# Nanobody variants against a Streptomyces DUF3562 domain-containing protein

The starting design was a 116-residue nanobody (VHH) that could not be placed reliably on its target, a DUF3562 domain-containing protein from Streptomyces. All structures and effects described here were computed rather than measured, with each effect resting on how a predicted interface scored.

Target sequence (possibly one domain of the protein): MPEDSRETAAVREVTERLKSTYAGRRTAQEIEAAVGEAYNHLRDRPVRDFVPVLVERRARRILADLAVTLREGQG

Starting nanobody: EVQLVESGGGLVQPGRSLTLSCAASGFAVSDLNMGWYRQAPGKQRELVAAIDGLAIIGADSVKGRFTISRDNAKNSIYLQMNSLRPEDTALYYCAAYDDSRGKLYWGQGTQVTVSS

Predicted complex (target, then binder):
């Protein structure tokens, strides 16, 4: 249905906020991938109003897991 | 039984502050997505602020002026409303969303009127 333009704009704002929050620690591509994965996970939710909050929470968790993985690099 | 009870609404002058409270029962506020909505006469209901763990979202129109918070010990959420404007006049609703069940709960609403 045609309500997804407001939702998509809100998720884009989450993406831009995360790019600001993680500036210098994550690439834009990593952040976009985390948001995309989180958003896809929520695609079937019938109540959509909280999707952007749920996307942000899930994307932050994904990005935190990446930080742990990257820290385990060659050393 | 899930219940949400809002309080703290009233008539205030522009530029003043007001704190809304929402007492929850039947579920822990730490377990659900919590938020505040508002609905002005003749307008669609809009999400004002939401909180879920570390994630906090607020509408652009209230950014920098409204702050959502949660007190798990009192099983409550709050909306601190600063620098109130006439356009903030609305019925304010506490909402709880249980994503695991796909279930949305509403309070009865508390009226905020900003007028000189």
């Amino acid at each position: 249905m045609p309500e997804d333009s407001r939702e998509t704009a809100a998720v884009r704002e989450v993406t831009e906020r995360l790019k600001s929050t993680y500036a210098g620690r994550r690439t834009a591509q990593e952040i976009e991938a985390a948001v995309g994965e989180a958003y896809n996970h929520l695609r079937d939710r019938p109540v959509r109003d909280f999707v952007p909050v749920l996307v942000e929470r899930r994307a932050r968790r994904i990005l935190a897991d990446l930080a742990v993985t990257l820290r385990e690099g060659q050393g | 039984e899930v219940q949400l009870v809002e309080s703290g609404g009233g008539l205030v002058q522009p530029g003043r502050s007001l704190t809304l409270s929402c007492a929850a029962s039947g579920f822990a506020v730490s377990d659900l997505n919590m938020g505040w909505y508002r609905q002005a006469p003749g307008k669609q209901r809009e999400l004002v602020a939401a909180i879920d763990g570390l994630a906090i979202i607020g509408a652009d129109s209230v950014k920098g002026r409204f702050t959502i918070s949660r007190d798990n010990a009192k099983n409550s959420i709050y909306l601190q409303m600063n620098s109130l404007r006439p356009e903030d006049t609305a019925l304010y609703y506490c909402a709880a969303y249980d994503d695991s069940r796909g279930k949305l709960y509403w309070g009865q609403g508390t009226q905020v009127t900003v007028s000189s």

Residues are numbered sequentially along each chain, without an antibody numbering scheme. Each step was made on the working design, the best variant up to that point, and was compared with it.

## CDR1 and CDR3

The first step changed binder Gly35 to Ile in CDR1, where the uncertain starting pose gave the glycine no assignable contacts. The variant was inferior by the score and was set aside. Its own placement was also unreliable, so the structure offered no explanation.

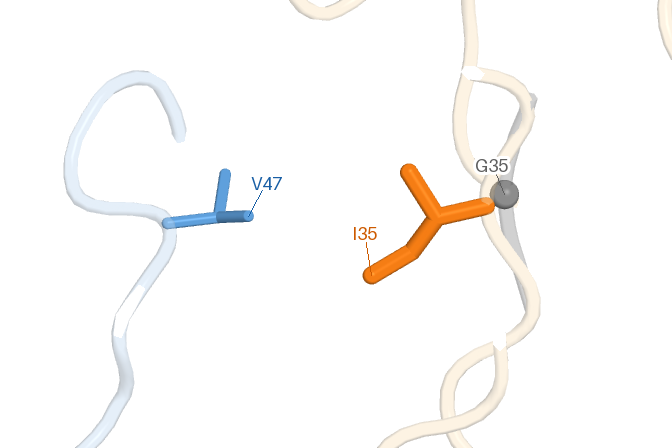
Gly35 to Ile near target Val47, with the old binder laid onto the new pose, the old residue in gray, the new one in orange and the target in blue. The close-ups each come from a single predicted structure, whose polar contacts are dashed; the text follows the consensus of the predictions, so the two can differ.

In CDR3, binder Asp99, likewise without defined partners, was changed to Ile. Predicted binding was weaker. The replacement exchanged a negative charge for a branched hydrocarbon, but the pose stayed unresolved and the loss could not be traced to a contact.

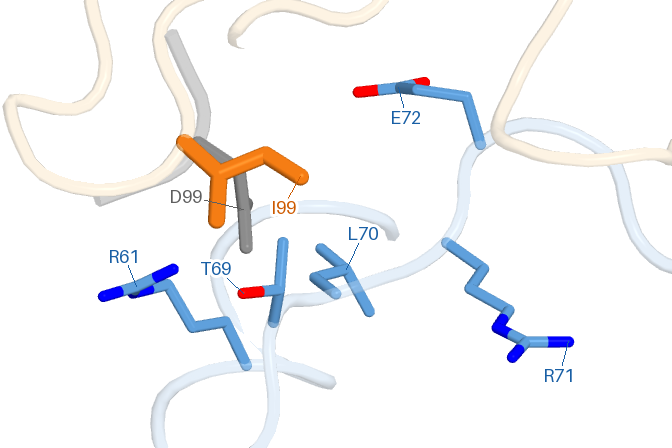
Asp99 to Ile, with the old binder laid onto the new pose and target Arg61, Thr69, Leu70, Arg71 and Glu72 drawn.

The next replacement was Asn33 to Val in CDR1, again at a position with no known contacts. Computed binding went up sharply, and this variant became the working design. The nanobody now adopted a defined pose, with Val33 against target Phe50 and Leu54. A compact nonpolar side chain probably suited this hydrophobic patch better than an amide, which is costly to bury without hydrogen-bond partners.

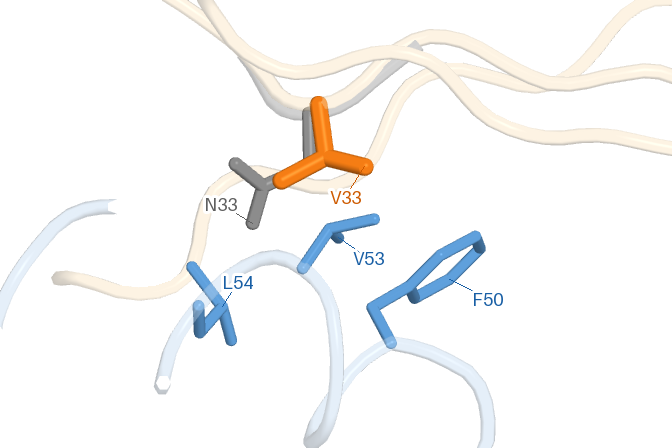
Asn33 to Val, shown with target Phe50, Val53 and Leu54.

## CDR2 and CDR3 along the target's helices and loop

Binder Ala55, in CDR2, lay against target Val53 and Glu56 and was changed to Arg. The result was inferior by the score. The arginine kept both neighbours and formed a salt bridge with Glu56, but it also pressed against the like-charged target Arg17. Elsewhere, binder Val33 gained target Val53 and binder Tyr97 gained target Leu54, while binder Lys63 lost its salt bridge to target Glu13. Added bulk, repulsion and the lost ion pair may together have outweighed the gains.

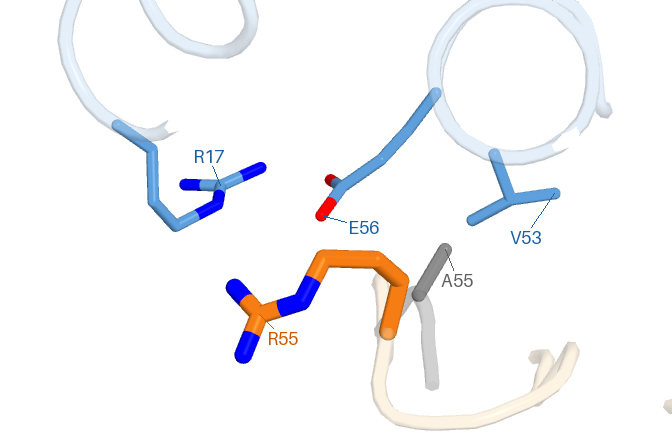
Ala55 to Arg, shown with target Arg17, Val53 and Glu56.

The same alanine, still beside target Val53 and Glu56, was then changed to Asp. Predicted binding was much weaker, and the complex no longer had a dependable pose. A carboxylate here would plausibly be repelled by Glu56 and poorly accommodated against the nonpolar valine.

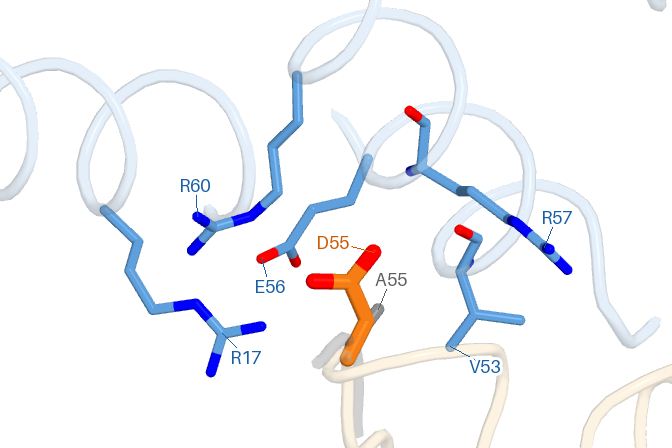
Ala55 to Asp, with the variant laid onto the earlier design's pose beside target Arg17, Val53, Glu56, Arg57 and Arg60.

In the working design, binder Asp99 touched target Arg45 and Leu54 and formed a salt bridge with the arginine. When Asp99 was changed to Glu, computed binding went down. The glutamate paired with both target Arg45 and Arg57 and still touched Leu54, but no longer lay closely against Arg45. The shorter acid may have fitted more snugly, and the extra salt bridge, made by a more flexible side chain, apparently did not compensate.

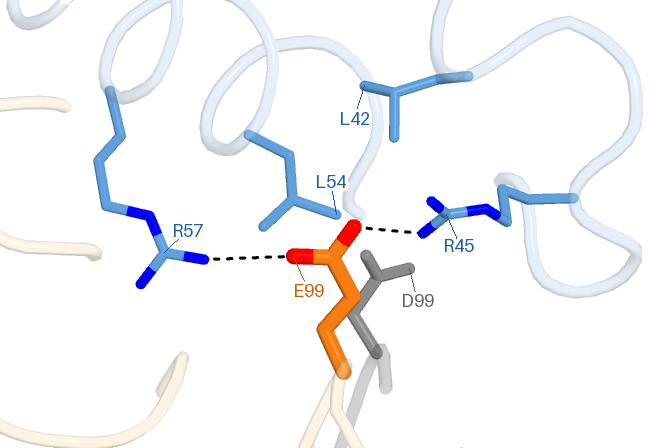
Asp99 to Glu among target Leu42, Arg45, Leu54 and Arg57.

Binder Leu54, which rested on target Arg60, was changed to Tyr. This step gave weaker predicted binding. The tyrosine found no stable partner, and binder Ala55 lost contact with target Val53, although binder Tyr97 gained target Leu54. The large ring may have disturbed the seating of the neighbouring CDR2 residues.

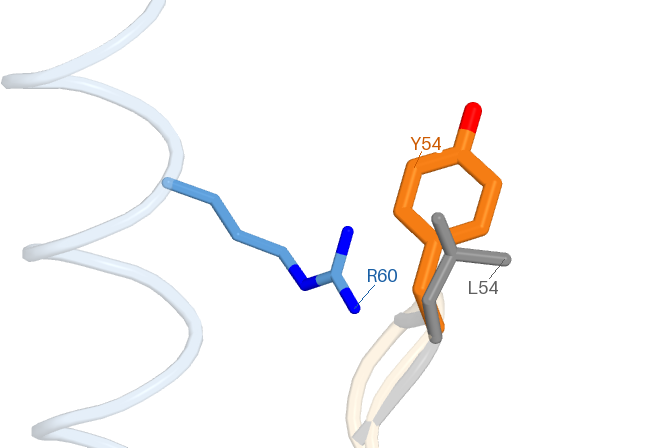
Binder Leu54 to Tyr, shown with target Arg60.

Two CDR3 replacements were then made together, Tyr97 to Leu and Asp99 to Glu. The tyrosine had lain against target Val47 and Phe50, and the aspartate against target Arg45 and Leu54. By the score the pair was far inferior, and the nanobody could not be positioned with confidence. Because Glu99 alone had cost less and preserved a pose, removal of the aromatic ring probably added to the damage.

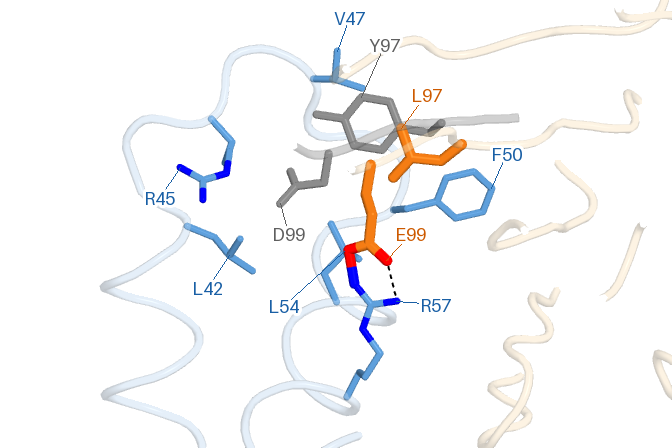
Tyr97 to Leu and Asp99 to Glu, with target Leu42, Arg45, Val47, Phe50, Leu54 and Arg57.

Binder Ala50, a CDR2 residue in contact with target Phe50, was changed to Thr. Computed binding fell, leaving Val33 as the only replacement carried forward so far. The threonine still met Phe50, and binder Val33 gained target Val53, so the contacts did not explain the decline. A branched, partly polar side chain may simply have fitted less well beside the ring.

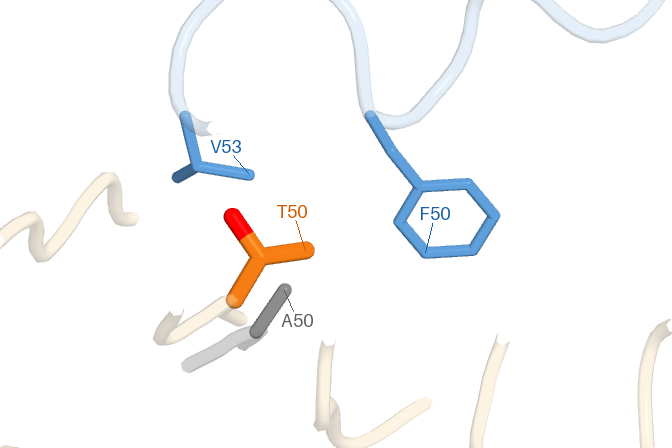
Ala50 to Thr beside target Phe50 and Val53.

## CDR2 opposite target Arg57 and Arg60

The next step combined Asp52 to Phe with Ile57 to Ser. Binder Asp52 had touched target Val53 and Arg57, forming a salt bridge with the latter, and binder Ile57 had covered target Pro52 and Val53. Predicted binding was stronger, and both replacements entered the working design. Phe52 spread over target Val53, Leu54 and Arg57, whereas Ser57 only grazed the isoleucine's former partners. Binder Val33 and Ala50 also gained contact with target Val53. Broader nonpolar packing plausibly more than repaid the lost salt bridge, although neither replacement was tested alone.

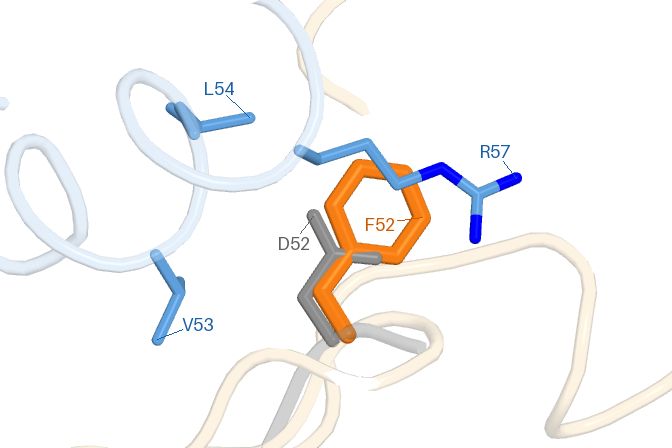
Asp52 to Phe, shown with target Val53, Leu54 and Arg57.

Binder Phe52, on target Val53, Leu54 and Arg57, was next changed to Trp, while binder Leu54, on target Arg60, was changed to Ala. Computed binding went down steeply. Trp52 kept target Leu54 and Arg57 but not Val53, and Ala54 made only glancing contact with target Glu56 and Arg60. Binder Val33 also lost target Leu54, and binder Ala50 lost target Val53. The indole may have been too large for the hydrophobic cluster, but its effect could not be separated from that of the alanine.

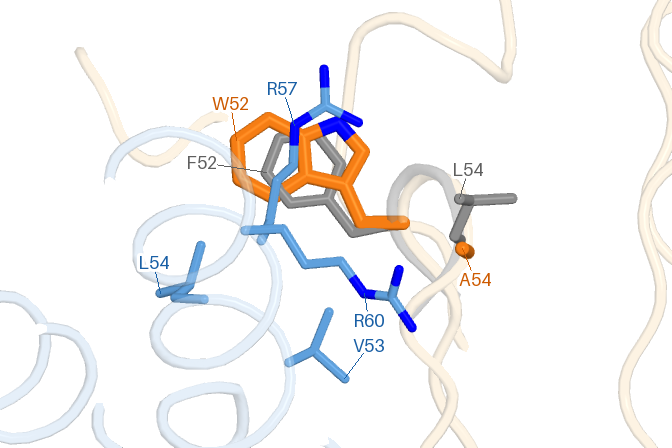
Binder Phe52 to Trp and Leu54 to Ala, with target Val53, Leu54, Arg57 and Arg60.

Binder Gly53, which only brushed target Arg57, was changed to Tyr. The variant was superior by the score and became the working design. Tyr53 lay against Arg57, with no other change in contacts. An aromatic ring can cover an arginine's aliphatic stem or interact with its flat, charged head, and either could account for the gain.

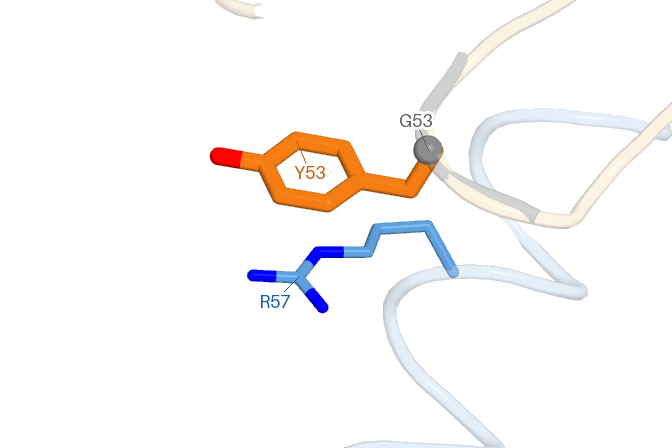
Gly53 to Tyr, shown with target Arg57.

Binder Leu54, still resting on target Arg60, was then changed to Asp. Predicted binding was essentially unchanged, and the leucine was retained. The aspartate made only marginal contact with target Glu56 and Arg60 and formed no salt bridge. This suggested that the leucine's packing contributed little, and that the earlier tyrosine had suffered more from its bulk than from losing Arg60.

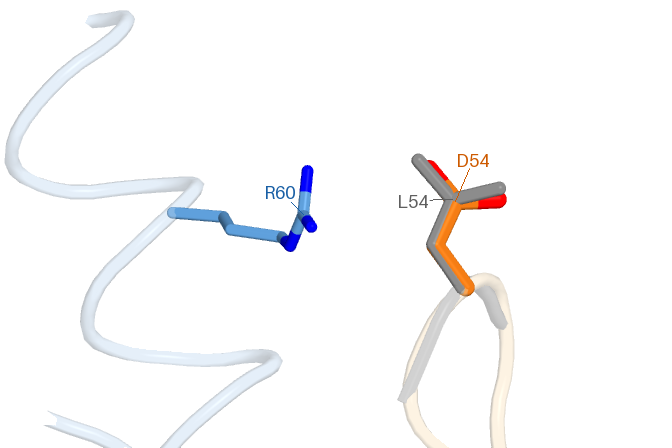
Binder Leu54 to Asp, shown with target Arg60.

Binder Tyr53, lying against target Arg57, was changed to Val. The replacement was markedly inferior by the score. The new valine held no steady contact, and the adjacent contacts were redistributed: binder Ala55 left target Val53 and Glu56, binder Leu54 met target Glu56, and binder Ile56 met target Pro52 and Val53. A short side chain branched close to the backbone probably both failed to reach Arg57 and shifted the loop.

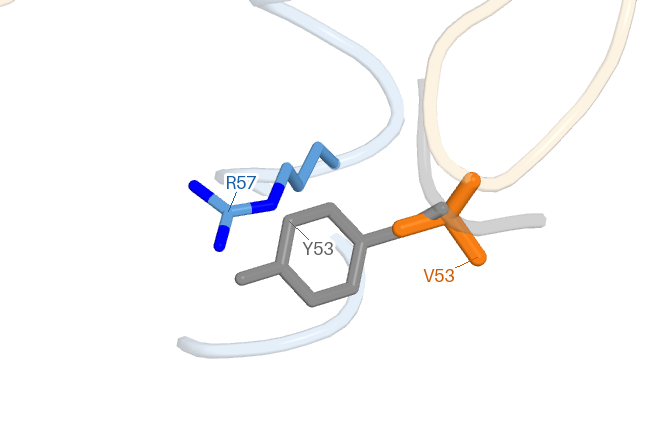
Binder Tyr53 to Val, shown with target Arg57.

## The target surface from Val47 to Arg60

In CDR3, binder Tyr97 contacted Val47 and Phe50 in the target's loop and was changed to Ser. Predicted binding became far weaker, and no reliable pose remained. Serine kept a hydroxyl group but lacked the ring. Together with the earlier variant carrying Leu97, this pointed to a need for a broad aromatic surface against the loop.

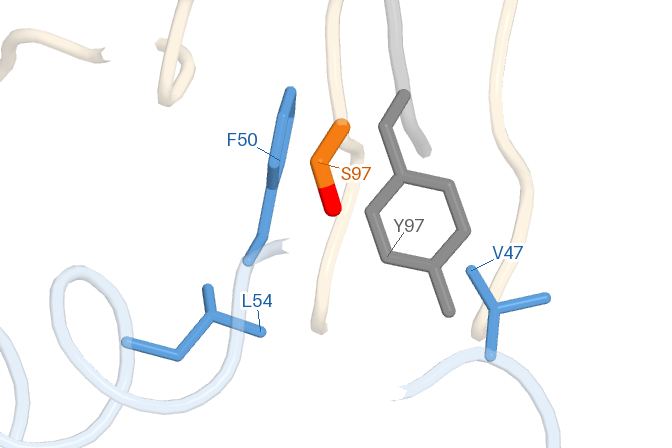
Tyr97 to Ser, shown with target Val47, Phe50 and Leu54.

Binder Tyr53, the partner of target Arg57, was next changed to Gln. Computed binding went down. The glutamine still lay against Arg57 and the other contacts were preserved, which may explain why it cost less than valine. It was long enough to reach the arginine, but presumably offered a poorer surface than a rigid aromatic ring.

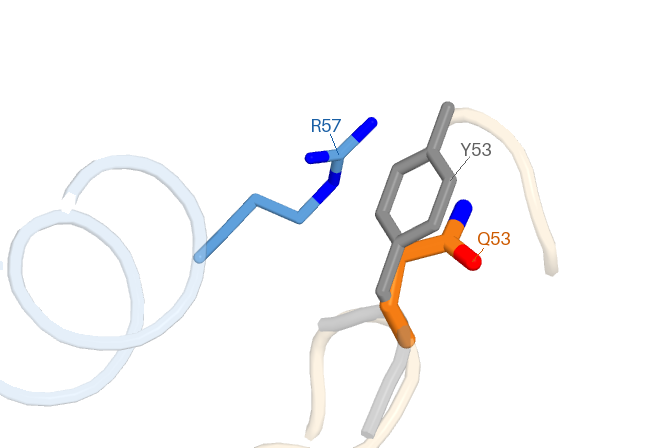
Tyr53 to Gln beside target Arg57.

Another step paired Phe52 to Thr with Ser57 to Gly. Binder Phe52 had spanned target Val53, Leu54 and Arg57, and binder Ser57 had lightly touched target Pro52 and Val53. The combination proved far inferior by the score. Thr52 did not reach target Leu54, and Gly57 only skimmed target Val53. Binder Val33 and Ala55 lost target Val53, and binder Tyr53 lost target Arg57, which binder Leu54 now touched. The phenyl ring may have organized the surrounding packing, though added flexibility from the glycine could also have contributed.

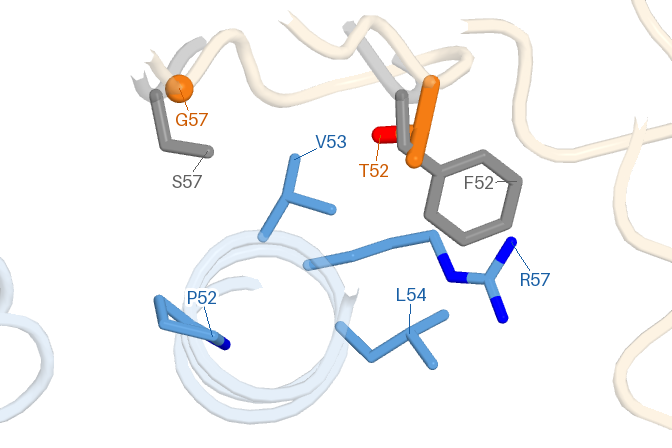
Phe52 to Thr and Ser57 to Gly, with target Pro52, Val53, Leu54 and Arg57.

Binder Ala55, set against target Val53 and Glu56, was changed to Tyr. Predicted binding was much weaker. The tyrosine kept those partners and reached target Arg57 and Arg60, and binder Tyr53 gained a hydrogen bond to Arg57. However, binder Val33 lost target Val53 and binder Leu54 lost target Arg60. As with arginine, a larger residue here probably made its new contacts at the expense of the overall fit.

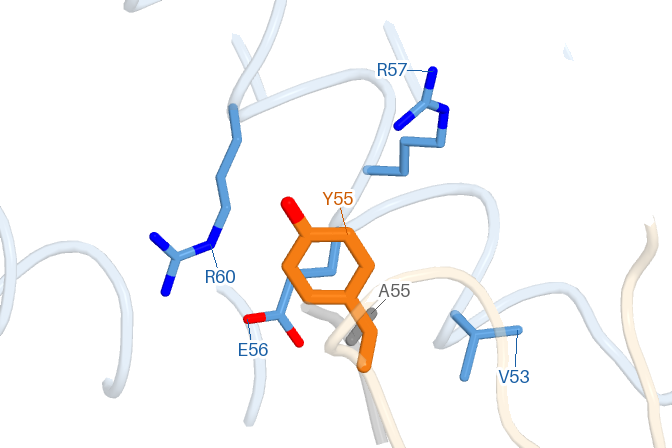
Ala55 to Tyr among target Val53, Glu56, Arg57 and Arg60.

## The whole interface

The best design of the series carried Asn33 to Val, Asp52 to Phe, Gly53 to Tyr and Ile57 to Ser. It was far superior to the start by the score, and its interface was predicted with confidence.

Final nanobody: EVQLVESGGGLVQPGRSLTLSCAASGFAVSDLVMGWYRQAPGKQRELVAAIFYLAISGADSVKGRFTISRDNAKNSIYLQMNSLRPEDTALYYCAAYDDSRGKLYWGQGTQVTVSS

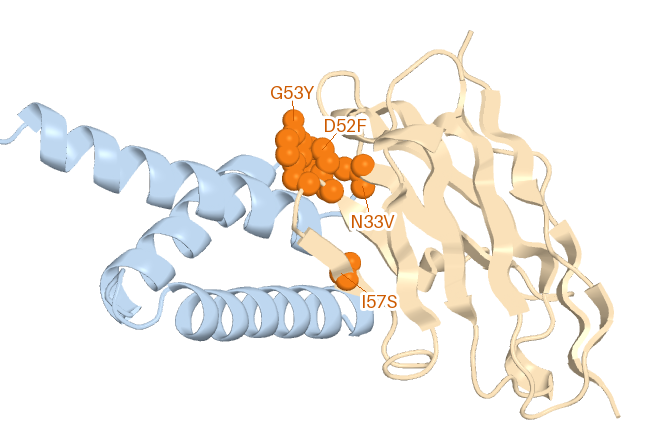
The final complex, with the target in pale blue, the binder in pale orange and the side chains that differ from the start as orange spheres.

The modelled interface centred on target Phe50, Val53 and Leu54. Binder Val33, Ala50, Tyr97 and Leu104 surrounded Phe50, together with framework Tyr37 and Leu47. Both framework residues also touched target Asp49, to which Tyr37 was hydrogen bonded. Binder Lys63 formed a salt bridge with target Glu13, although the like-charged binder Asp60 lay nearby. Leu104 and the framework positions were not varied, so their importance remained untested.

For this target, the predictions favored nonpolar and aromatic cover of the hydrophobic patch: a compact valine at binder position 33, tyrosine at 97 and, on the evidence of paired replacements only, phenylalanine at 52. Around that core they favored an aromatic ring at 53 against target Arg57, the short acid aspartate at 99 against target Arg45, and small alanines at 50 and 55. Binder position 54 accepted leucine or aspartate about equally, and position 57 made little contact in the best design. The predictions disfavored bulk or charge at 55, threonine at 50, valine or glutamine at 53, tyrosine at 54, a longer acid at 99 and removal of the ring at 97. Extra contacts or salt bridges did not in themselves strengthen predicted binding, which tended to favor side chains that filled their own site while leaving their neighbours seated.